# Mutating a nanobody against a PfkB carbohydrate kinase domain

The target is a PfkB domain-containing protein from Micrococcales, a member of a carbohydrate kinase family. Its binding site is formed mainly by strands and adjoining loops, and the binder is a 123-residue nanobody. All structures and binding effects described here are predicted by computation, not measured in a laboratory.

Target sequence: MNVLVVGEALTDIIRTPVGTREHPGGSPANVALGLARLGVSTAFLTALGRDARGDAIAARLVAAGAEVLPESWSLPATSTARARIADDGGASYEFNLAWELPAEVELPAAGHVHIGSVGAFLEPGASRVEELVRRLRPSATVSFDPNLRPDLLGDPATA

Starting nanobody: QVQLVESGGGLVQAGGSLRLSCAASGSISNILMMGWYRQAPGKERELVAAITIGGSTKYADSVKGRFTISRDNAKNTVYLQMNSLKPEDTAVYYCNFQRWVPRPDRPGLGSYWGKGTPVTVSS

Predicted starting complex, target first:
């Protein structure tokens, strides 16, 4: 395993006058997907619900060759980001985000860990990410999304 | 950067016809909707017609049977054929594309608007 990605995933829900579409999303999920498509050995630790939205996110990553860690099914419902187009064509936005990780996570051996943006700051999962980074720093390089607050990670690497 | 360029507006007598077109410059993918809005002086902007890549449409009640939206997906162009025009159709007509695009800070909606093309229907 070359890279472990840790961070949020969500479903984008876009309502227009002609219908509603859902898309798997989330910046860390897209990083994991991109690495897997480039042939990098990639594992993803995220937070998903046991629902159709979580299944769709996981299936997209698995189809690209990434491993979604089993501890990722940690939420009552998969996070969402909603955009709604009003009658005048203007957009409004709503997030329903959650970030939780179990206390015990079986981590694969990895040379590098990439930490996502929202997951680094949203409790209760952010404290778990801090603990996870402490466990991995002796053996792996660490990077995080440049939009993150680096005080959570202590010594962040920039990719 | 994507720009939308409208054409085909102008002055027309009641009962006449106009055809609006709107082309997207640049590459645009994951289109959710292409459509037309209009705004008359002193009124709120309102949807006129919208179409999906798959051809599903929606029309304002006030234009049903008179206006037809169509698209050329290969050219990322949307058209509005406006027949049997009435003075009440006088407005600035705006082209609008909505697409899905990954975003780190909000839901993945990309919304693009033309500058508008005026349509005046004289009685």
């Amino acid at each position: 395993m070359n890279v472990l990605v840790v961070g949020e995933a969500l479903t984008d829900i876009i309502r227009t006058p002609v219908g509603t579409r859902e898309h798997p999303g989330g910046s860390p999920a897209n990083v994991a997907l991109g690495l897997a498509r480039l042939g990098v050995s990639t594992a993803f630790l995220t937070a998903l619900g046991r629902d159709a939205r979580g299944d769709a996110i996981a299936a997209r990553l698995v189809a690209a060759g990434a491993e979604v860690l089993p501890e990722s099914w940690s939420l009552p419902a998969t996070s969402t980001a909603r955009a709604r187009i009003a009658d005048d064509g203007g957009a409004s936005y709503e997030f329903n985000l959650a970030w939780e990780l179990p206390a015990e996570v079986e981590l694969p051996a990895a040379g590098h860990v990439h930490i996502g943006s929202v997951g680094a700051f949203l409790e209760p999962g952010a404290s778990r990410v801090e603990e996870l980074v402490r466990r991995l720093r002796p053996s792996a390089t660490v990077s995080f999304d440049p939009n993150l607050r680096p005080d959570l990670l202590g010594d962040p690497a920039t990719a | 950067q994507v720009q939308l360029v409208e054409s085909g507006g102008g002055l027309v007598q009641a009962g006449g016809s106009l055809r609006l077109s709107c082309a997207a410059s640049g590459s645009i993918s994951n289109i959710l909707m292409m459509g037309w809005y209009r705004q008359a002086p002193g009124k709120e902007r309102e949807l006129v017609a919208a179409i999906t890549i798959g051809g599903s449409t929606k029309y304002a009640d006030s234009v049903k049977g008179r206006f037809t939206i169509s698209r050329d997906n290969a050219k990322n162009t949307v058209y509005l054929q406006m027949n049997s025009l009435k003075p009440e159709d006088t407005a600035v007509y705006y082209c609008n594309f909505q697409r899905w695009v990954p975003r780190p800070d909000r839901p993945g909606l990309g919304s693009y608007w033309g500058k508008g093309t005026p349509v005046t229907v004289s009685s």

Residues are numbered sequentially along each chain, not by an antibody scheme. Each trial mutates the incumbent, the best design so far, and is compared with it.

## 1. Arg106Asn

Variant Arg106Asn is predicted to behave as a severely compromised binder. Arg106, in CDR3, lies against target Tyr93, and the variant has no reliable bound pose. The shorter side chain may cover that ring less well in this version of the loop.

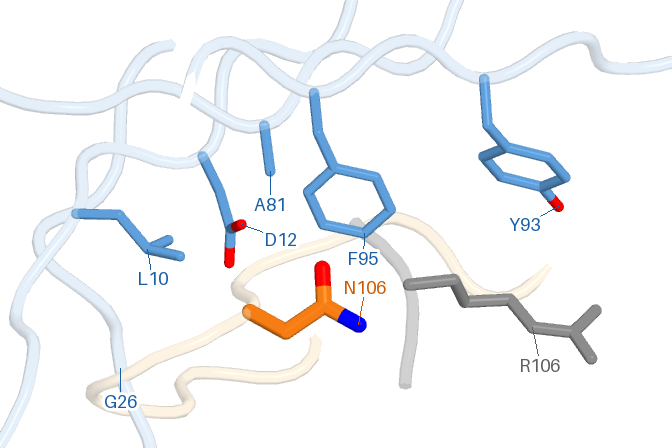
Arg106Asn overlaid on the incumbent's pose near target Ala81, Tyr93 and Phe95, with the old side chain gray, the new one orange and target residues blue. Throughout, dashed lines are the polar contacts of just the one model drawn; a bond that most other predictions lack is treated as absent in the text.

## 2. Met33Ile, Asp105Pro and Pro107Phe

With these mutations applied, predicted binding is sharply reduced. CDR1 Met33 rests on target Thr16, Pro17 and Val18. In CDR3, Asp105 grazes target Phe95, while Pro107 sits against Ala81, Arg82, Ala83, Tyr93 and Phe95. Moving a proline and adding bulk could reshape the loop, but no dependable complex emerges and the effects cannot be separated.

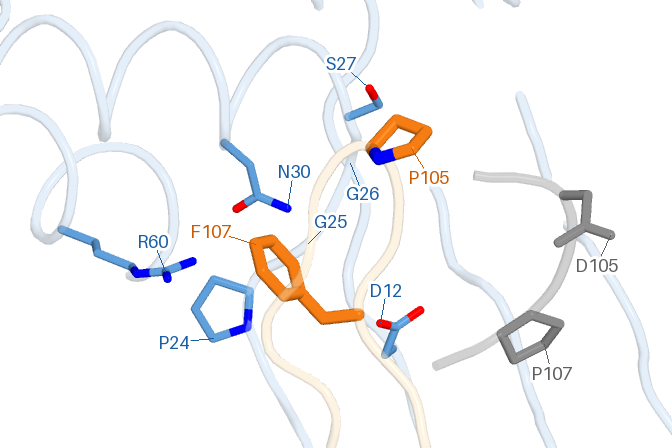
Pro107Phe and Asp105Pro overlaid on the incumbent's pose near target Asp12, Ser27 and Asn30.

## 3. Thr52Phe, Trp100Phe and Leu109Ala

The model says these mutations greatly weaken the interface. CDR2 Thr52 touches target Val18. CDR3 Trp100 hydrogen-bonds to target Asp12 and contacts Ile14 and His23, while Leu109 meets Ile14, Ala83, Ile85 and Tyr93. Phenylalanine cannot donate that bond and alanine offers less hydrophobic surface, so either could contribute to the uncertain pose.

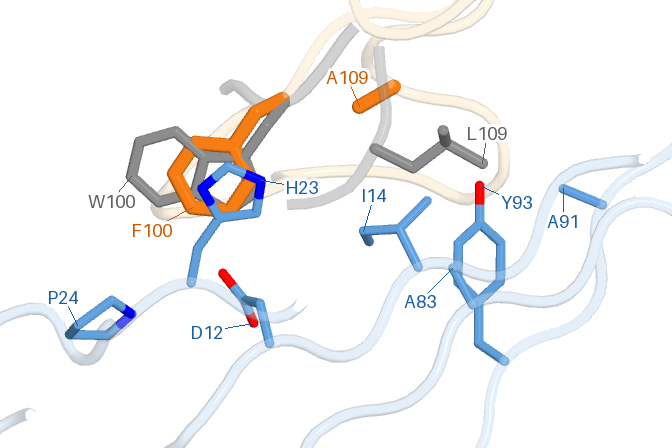
Trp100Phe and Leu109Ala overlaid on the incumbent's pose near target Asp12, Ile14, His23 and Tyr93.

## 4. Trp100Arg

Carrying Trp100Arg, the nanobody is expected to bind far more weakly than the incumbent. Arginine could in principle pair with target Asp12, yet no convincing pose results. This suggests that the flat ring against target Ile14 and His23 matters as well as the hydrogen bond.

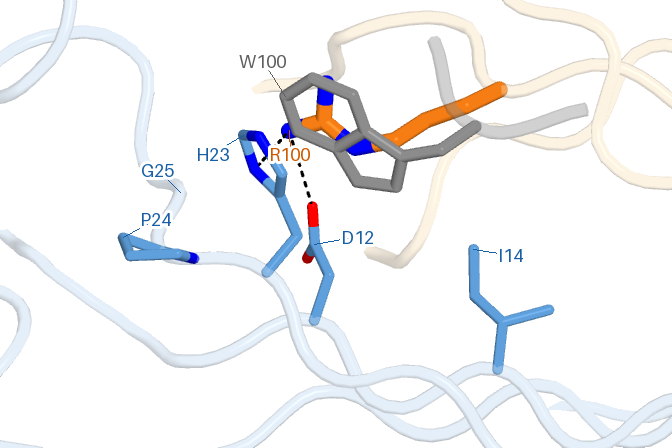
Trp100Arg with target Asp12, Ile14 and His23.

## 5. Thr52Tyr, Trp100Ile and Arg106Pro

This variant is predicted to be a badly compromised binder. It adds bulk beside target Val18, removes the donor to Asp12 and constrains the backbone beside Tyr93. Any of these could explain why it cannot be placed reliably.

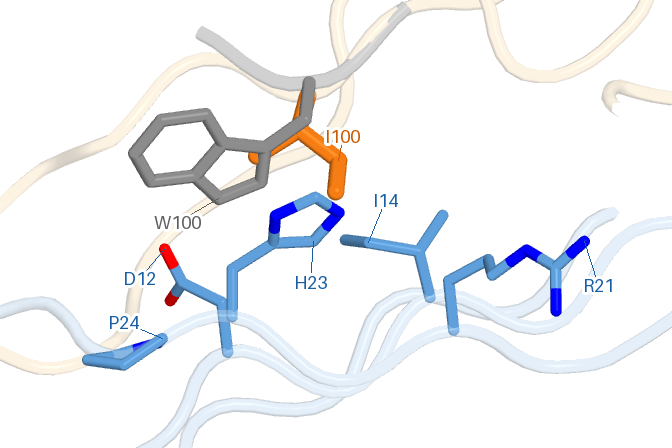
Trp100Ile overlaid on the incumbent's pose near target Asp12, Ile14 and His23.

## 6. Thr52Ser, Arg106Asn and Pro107Ala

With these mutations applied, predicted binding is enhanced, and the variant becomes the incumbent. Ser52 still touches target Val18, and Asn106 still meets Tyr93. Ala107 keeps the proline's contacts except for target Phe95. Elsewhere in CDR3, the Pro102 backbone gains a hydrogen bond to target Asn30, and Pro104 now reaches target Ser27.

Arg106Asn fares poorly alone, so its effect depends on its neighbors or other accompanying changes. Removing Pro107 may let the loop settle differently, but no single mutation can take the credit.

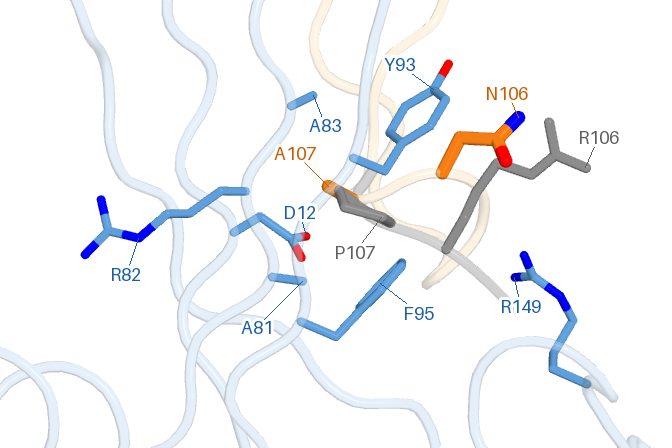
Pro107Ala and Arg106Asn with target Ala81, Arg82, Ala83, Tyr93 and Phe95.

## 7. Leu32Trp, Thr57Asn and Pro104Ser

The model says these mutations weaken the interface severely. CDR1 Leu32 lies against target Ile14 and Arg21, and CDR2 Thr57 only brushes Val18. Pro104 contacts target Ser27, and its backbone hydrogen-bonds to Arg149. Crowding by tryptophan is plausible, but without a trustworthy pose the cause remains open.

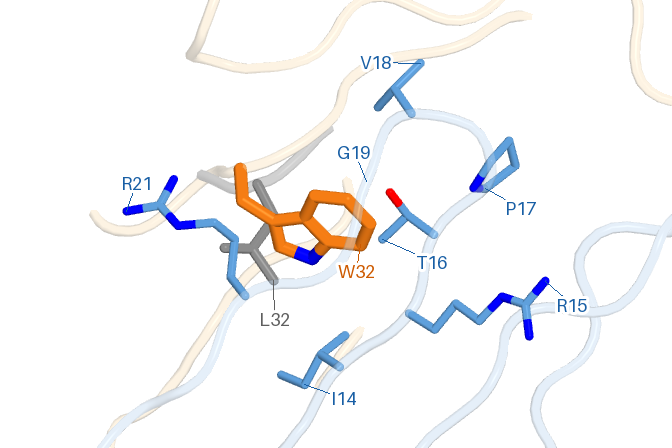
Leu32Trp overlaid on the incumbent's pose near target Ile14, Thr16 and Arg21.

## 8. Ile53Leu

Carrying Ile53Leu, the nanobody is expected to bind about as well as the incumbent, which is retained. CDR2 Ile53 skims target Arg21, whereas leucine makes no stable contact. The hydrogen bond from binder Pro102 to target Asn30 also disappears, suggesting that neither interaction is essential.

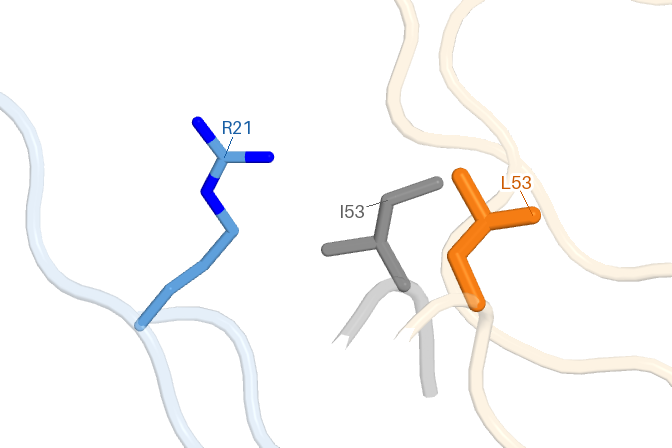
Ile53Leu with target Arg21.

## 9. Trp100Leu

Variant Trp100Leu is predicted to be a heavily compromised binder. Leucine is hydrophobic, but it lacks both the donor for target Asp12 and the ring that meets Ile14 and His23. No credible complex results, so nonpolar bulk alone appears insufficient.

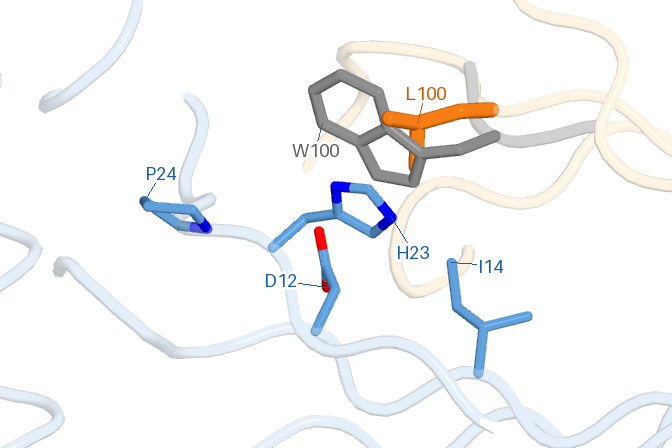
Trp100Leu with target Asp12, Ile14 and His23.

## 10. Lys58Trp

With Lys58Trp applied, predicted binding is strongly reduced. CDR2 Lys58 rests against target Pro17, and the variant's pose is unresolved. A broad, rigid ring may fit poorly where a flexible chain lies, although the lost charge could also matter.

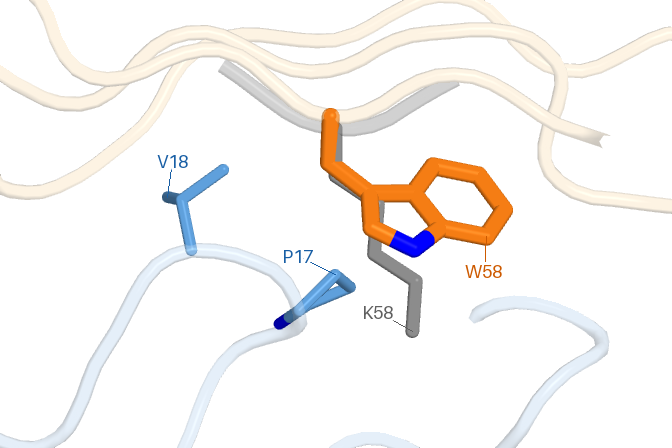
Lys58Trp overlaid on the incumbent's pose near target Pro17 and Val18.

## 11. Leu32Lys

The model says Leu32Lys greatly weakens the interface, leaving no reliable pose. Lysine puts a positive charge where leucine meets target Ile14 and Arg21. Poorer hydrophobic packing and repulsion from the arginine are both plausible causes.

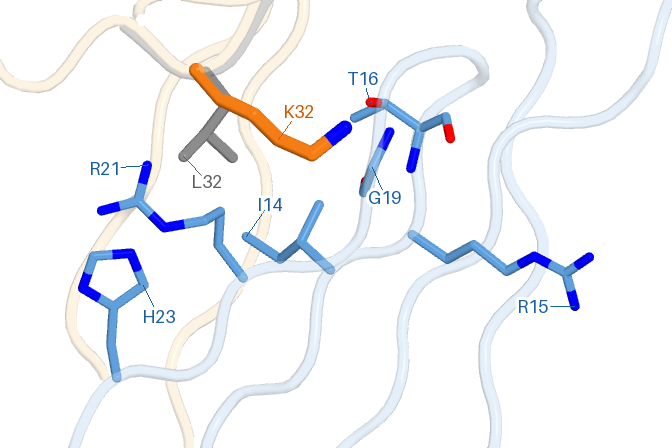
Leu32Lys overlaid on the incumbent's pose near target Ile14 and Arg21.

## 12. Leu32Arg, Ser52Leu and Gln98Gly

Carrying these mutations, the nanobody is expected to bind far more weakly than the incumbent. They place a positive charge near target Arg21, add bulk beside Val18 and remove the CDR3 side chain that contacts target Ile85. The lack of a settled pose echoes Leu32Lys, though all three may contribute.

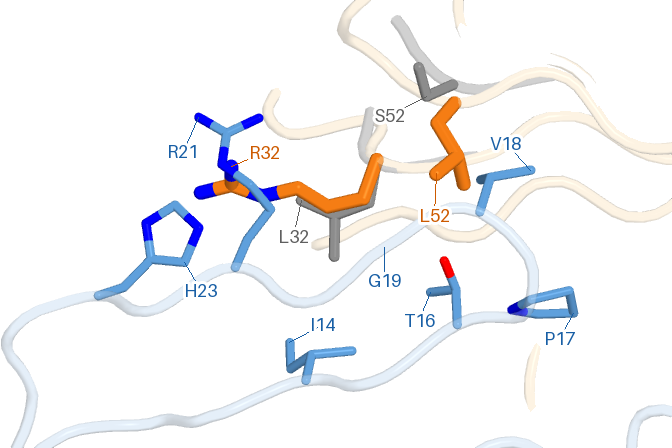
Leu32Arg and Ser52Leu overlaid on the incumbent's pose near target Ile14, Val18 and Arg21.

## 13. Trp100His, Asn106Tyr and Ala107Met

This variant is predicted to be roughly equivalent to the incumbent, which stays in place. His100 preserves the hydrogen bond to target Asp12 and the contacts with Ile14 and His23, probably because it too has an aromatic ring bearing an NH group. Tyr106 shifts from target Tyr93 to Leu152. Met107 keeps target Tyr93 but gives up Ala81, Arg82 and Ala83. Gains and losses may be offsetting one another.

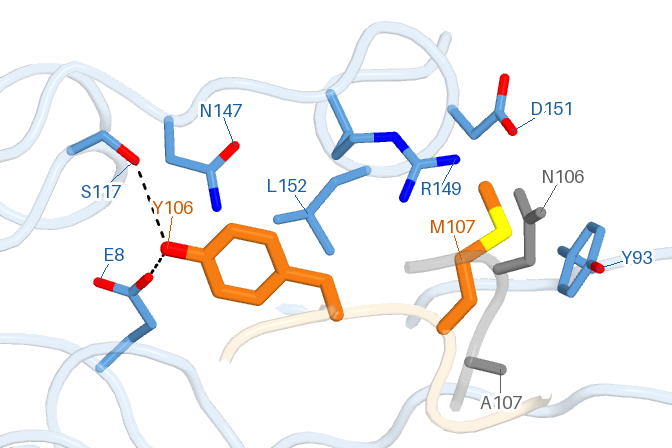
Ala107Met and Asn106Tyr with target Tyr93, Arg149 and Leu152.

## 14. Pro104Val

With Pro104Val applied, predicted binding is enhanced, and this variant becomes the incumbent. Valine has no lasting target contact, giving up the proline's packing against Ser27 and its backbone hydrogen bond to Arg149. Meanwhile, binder Leu109 regains its starting contact with target Tyr93. The local contacts do not explain the gain, which may come from a freer CDR3 seating itself better.

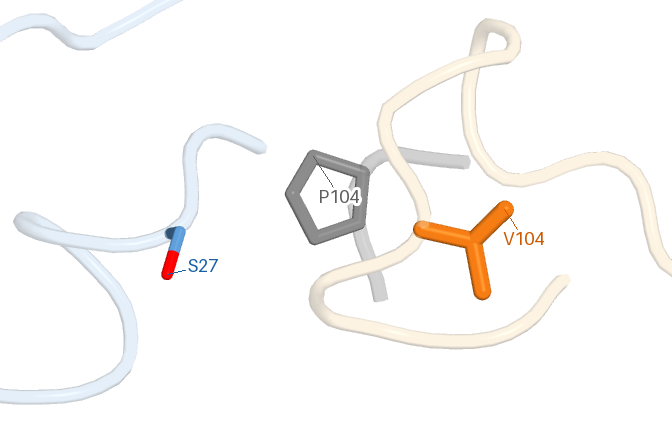
Pro104Val with target Ser27.

## 15. Lys58Phe, Trp100Gln and Asn106Leu

The model says these mutations severely weaken the interface. They put an aromatic ring beside target Pro17, remove the ring beside Asp12, Ile14 and His23, and replace the amide next to Tyr93. No dependable pose is found. The first two resemble earlier unfavorable single mutations, but none is isolated here.

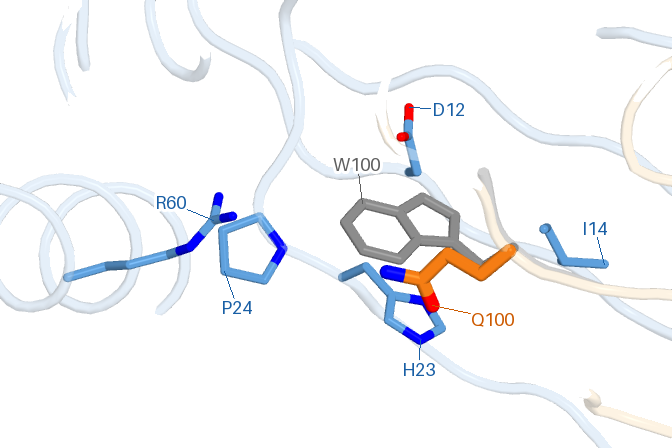
Trp100Gln overlaid on the incumbent's pose near target Asp12, Ile14 and His23.

## The final design and what the target favors

The best design is that of trial 14, carrying Thr52Ser, Pro104Val, Arg106Asn and Pro107Ala. It is predicted to bind far better than the starting nanobody, although its modelled interface is only moderately certain.

Final nanobody: QVQLVESGGGLVQAGGSLRLSCAASGSISNILMMGWYRQAPGKERELVAAISIGGSTKYADSVKGRFTISRDNAKNTVYLQMNSLKPEDTAVYYCNFQRWVPRVDNAGLGSYWGKGTPVTVSS

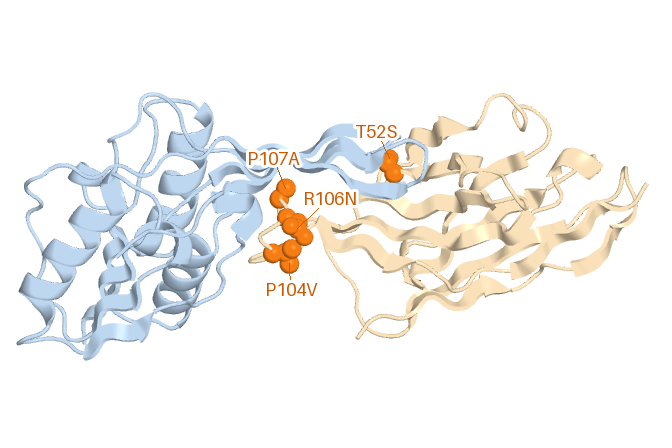
The final complex, with the target pale blue, the binder pale orange and side chains that differ from the start shown as orange spheres.

The predictions favor an aromatic hydrogen-bond donor at binder position 100, facing target Asp12, Ile14 and His23. Tryptophan serves, and histidine is tolerated in one combination. They also favor Leu32 against target Ile14 and Arg21, Lys58 against Pro17, and a small residue at 52 beside Val18, though position 52 is never varied alone.

In CDR3, the preferred loop has valine at 104 and combines Asn106 against target Tyr93 with Ala107 against Ala81, Arg82 and Ala83. Binder Asp105 hydrogen-bonds to target Asn147, Gln98 meets Ile85, and Leu109 covers a largely hydrophobic patch. Met33 lies along target Thr16 to Val18, while framework Tyr37, Arg45, Leu47 and Trp113 engage the target's Asp87 to Gly89 loop. None of these supporting residues is tested alone.

The predictions argue against non-aromatic residues at 100, positive charge at 32, large rings at 58 and Arg106Asn by itself in the starting loop.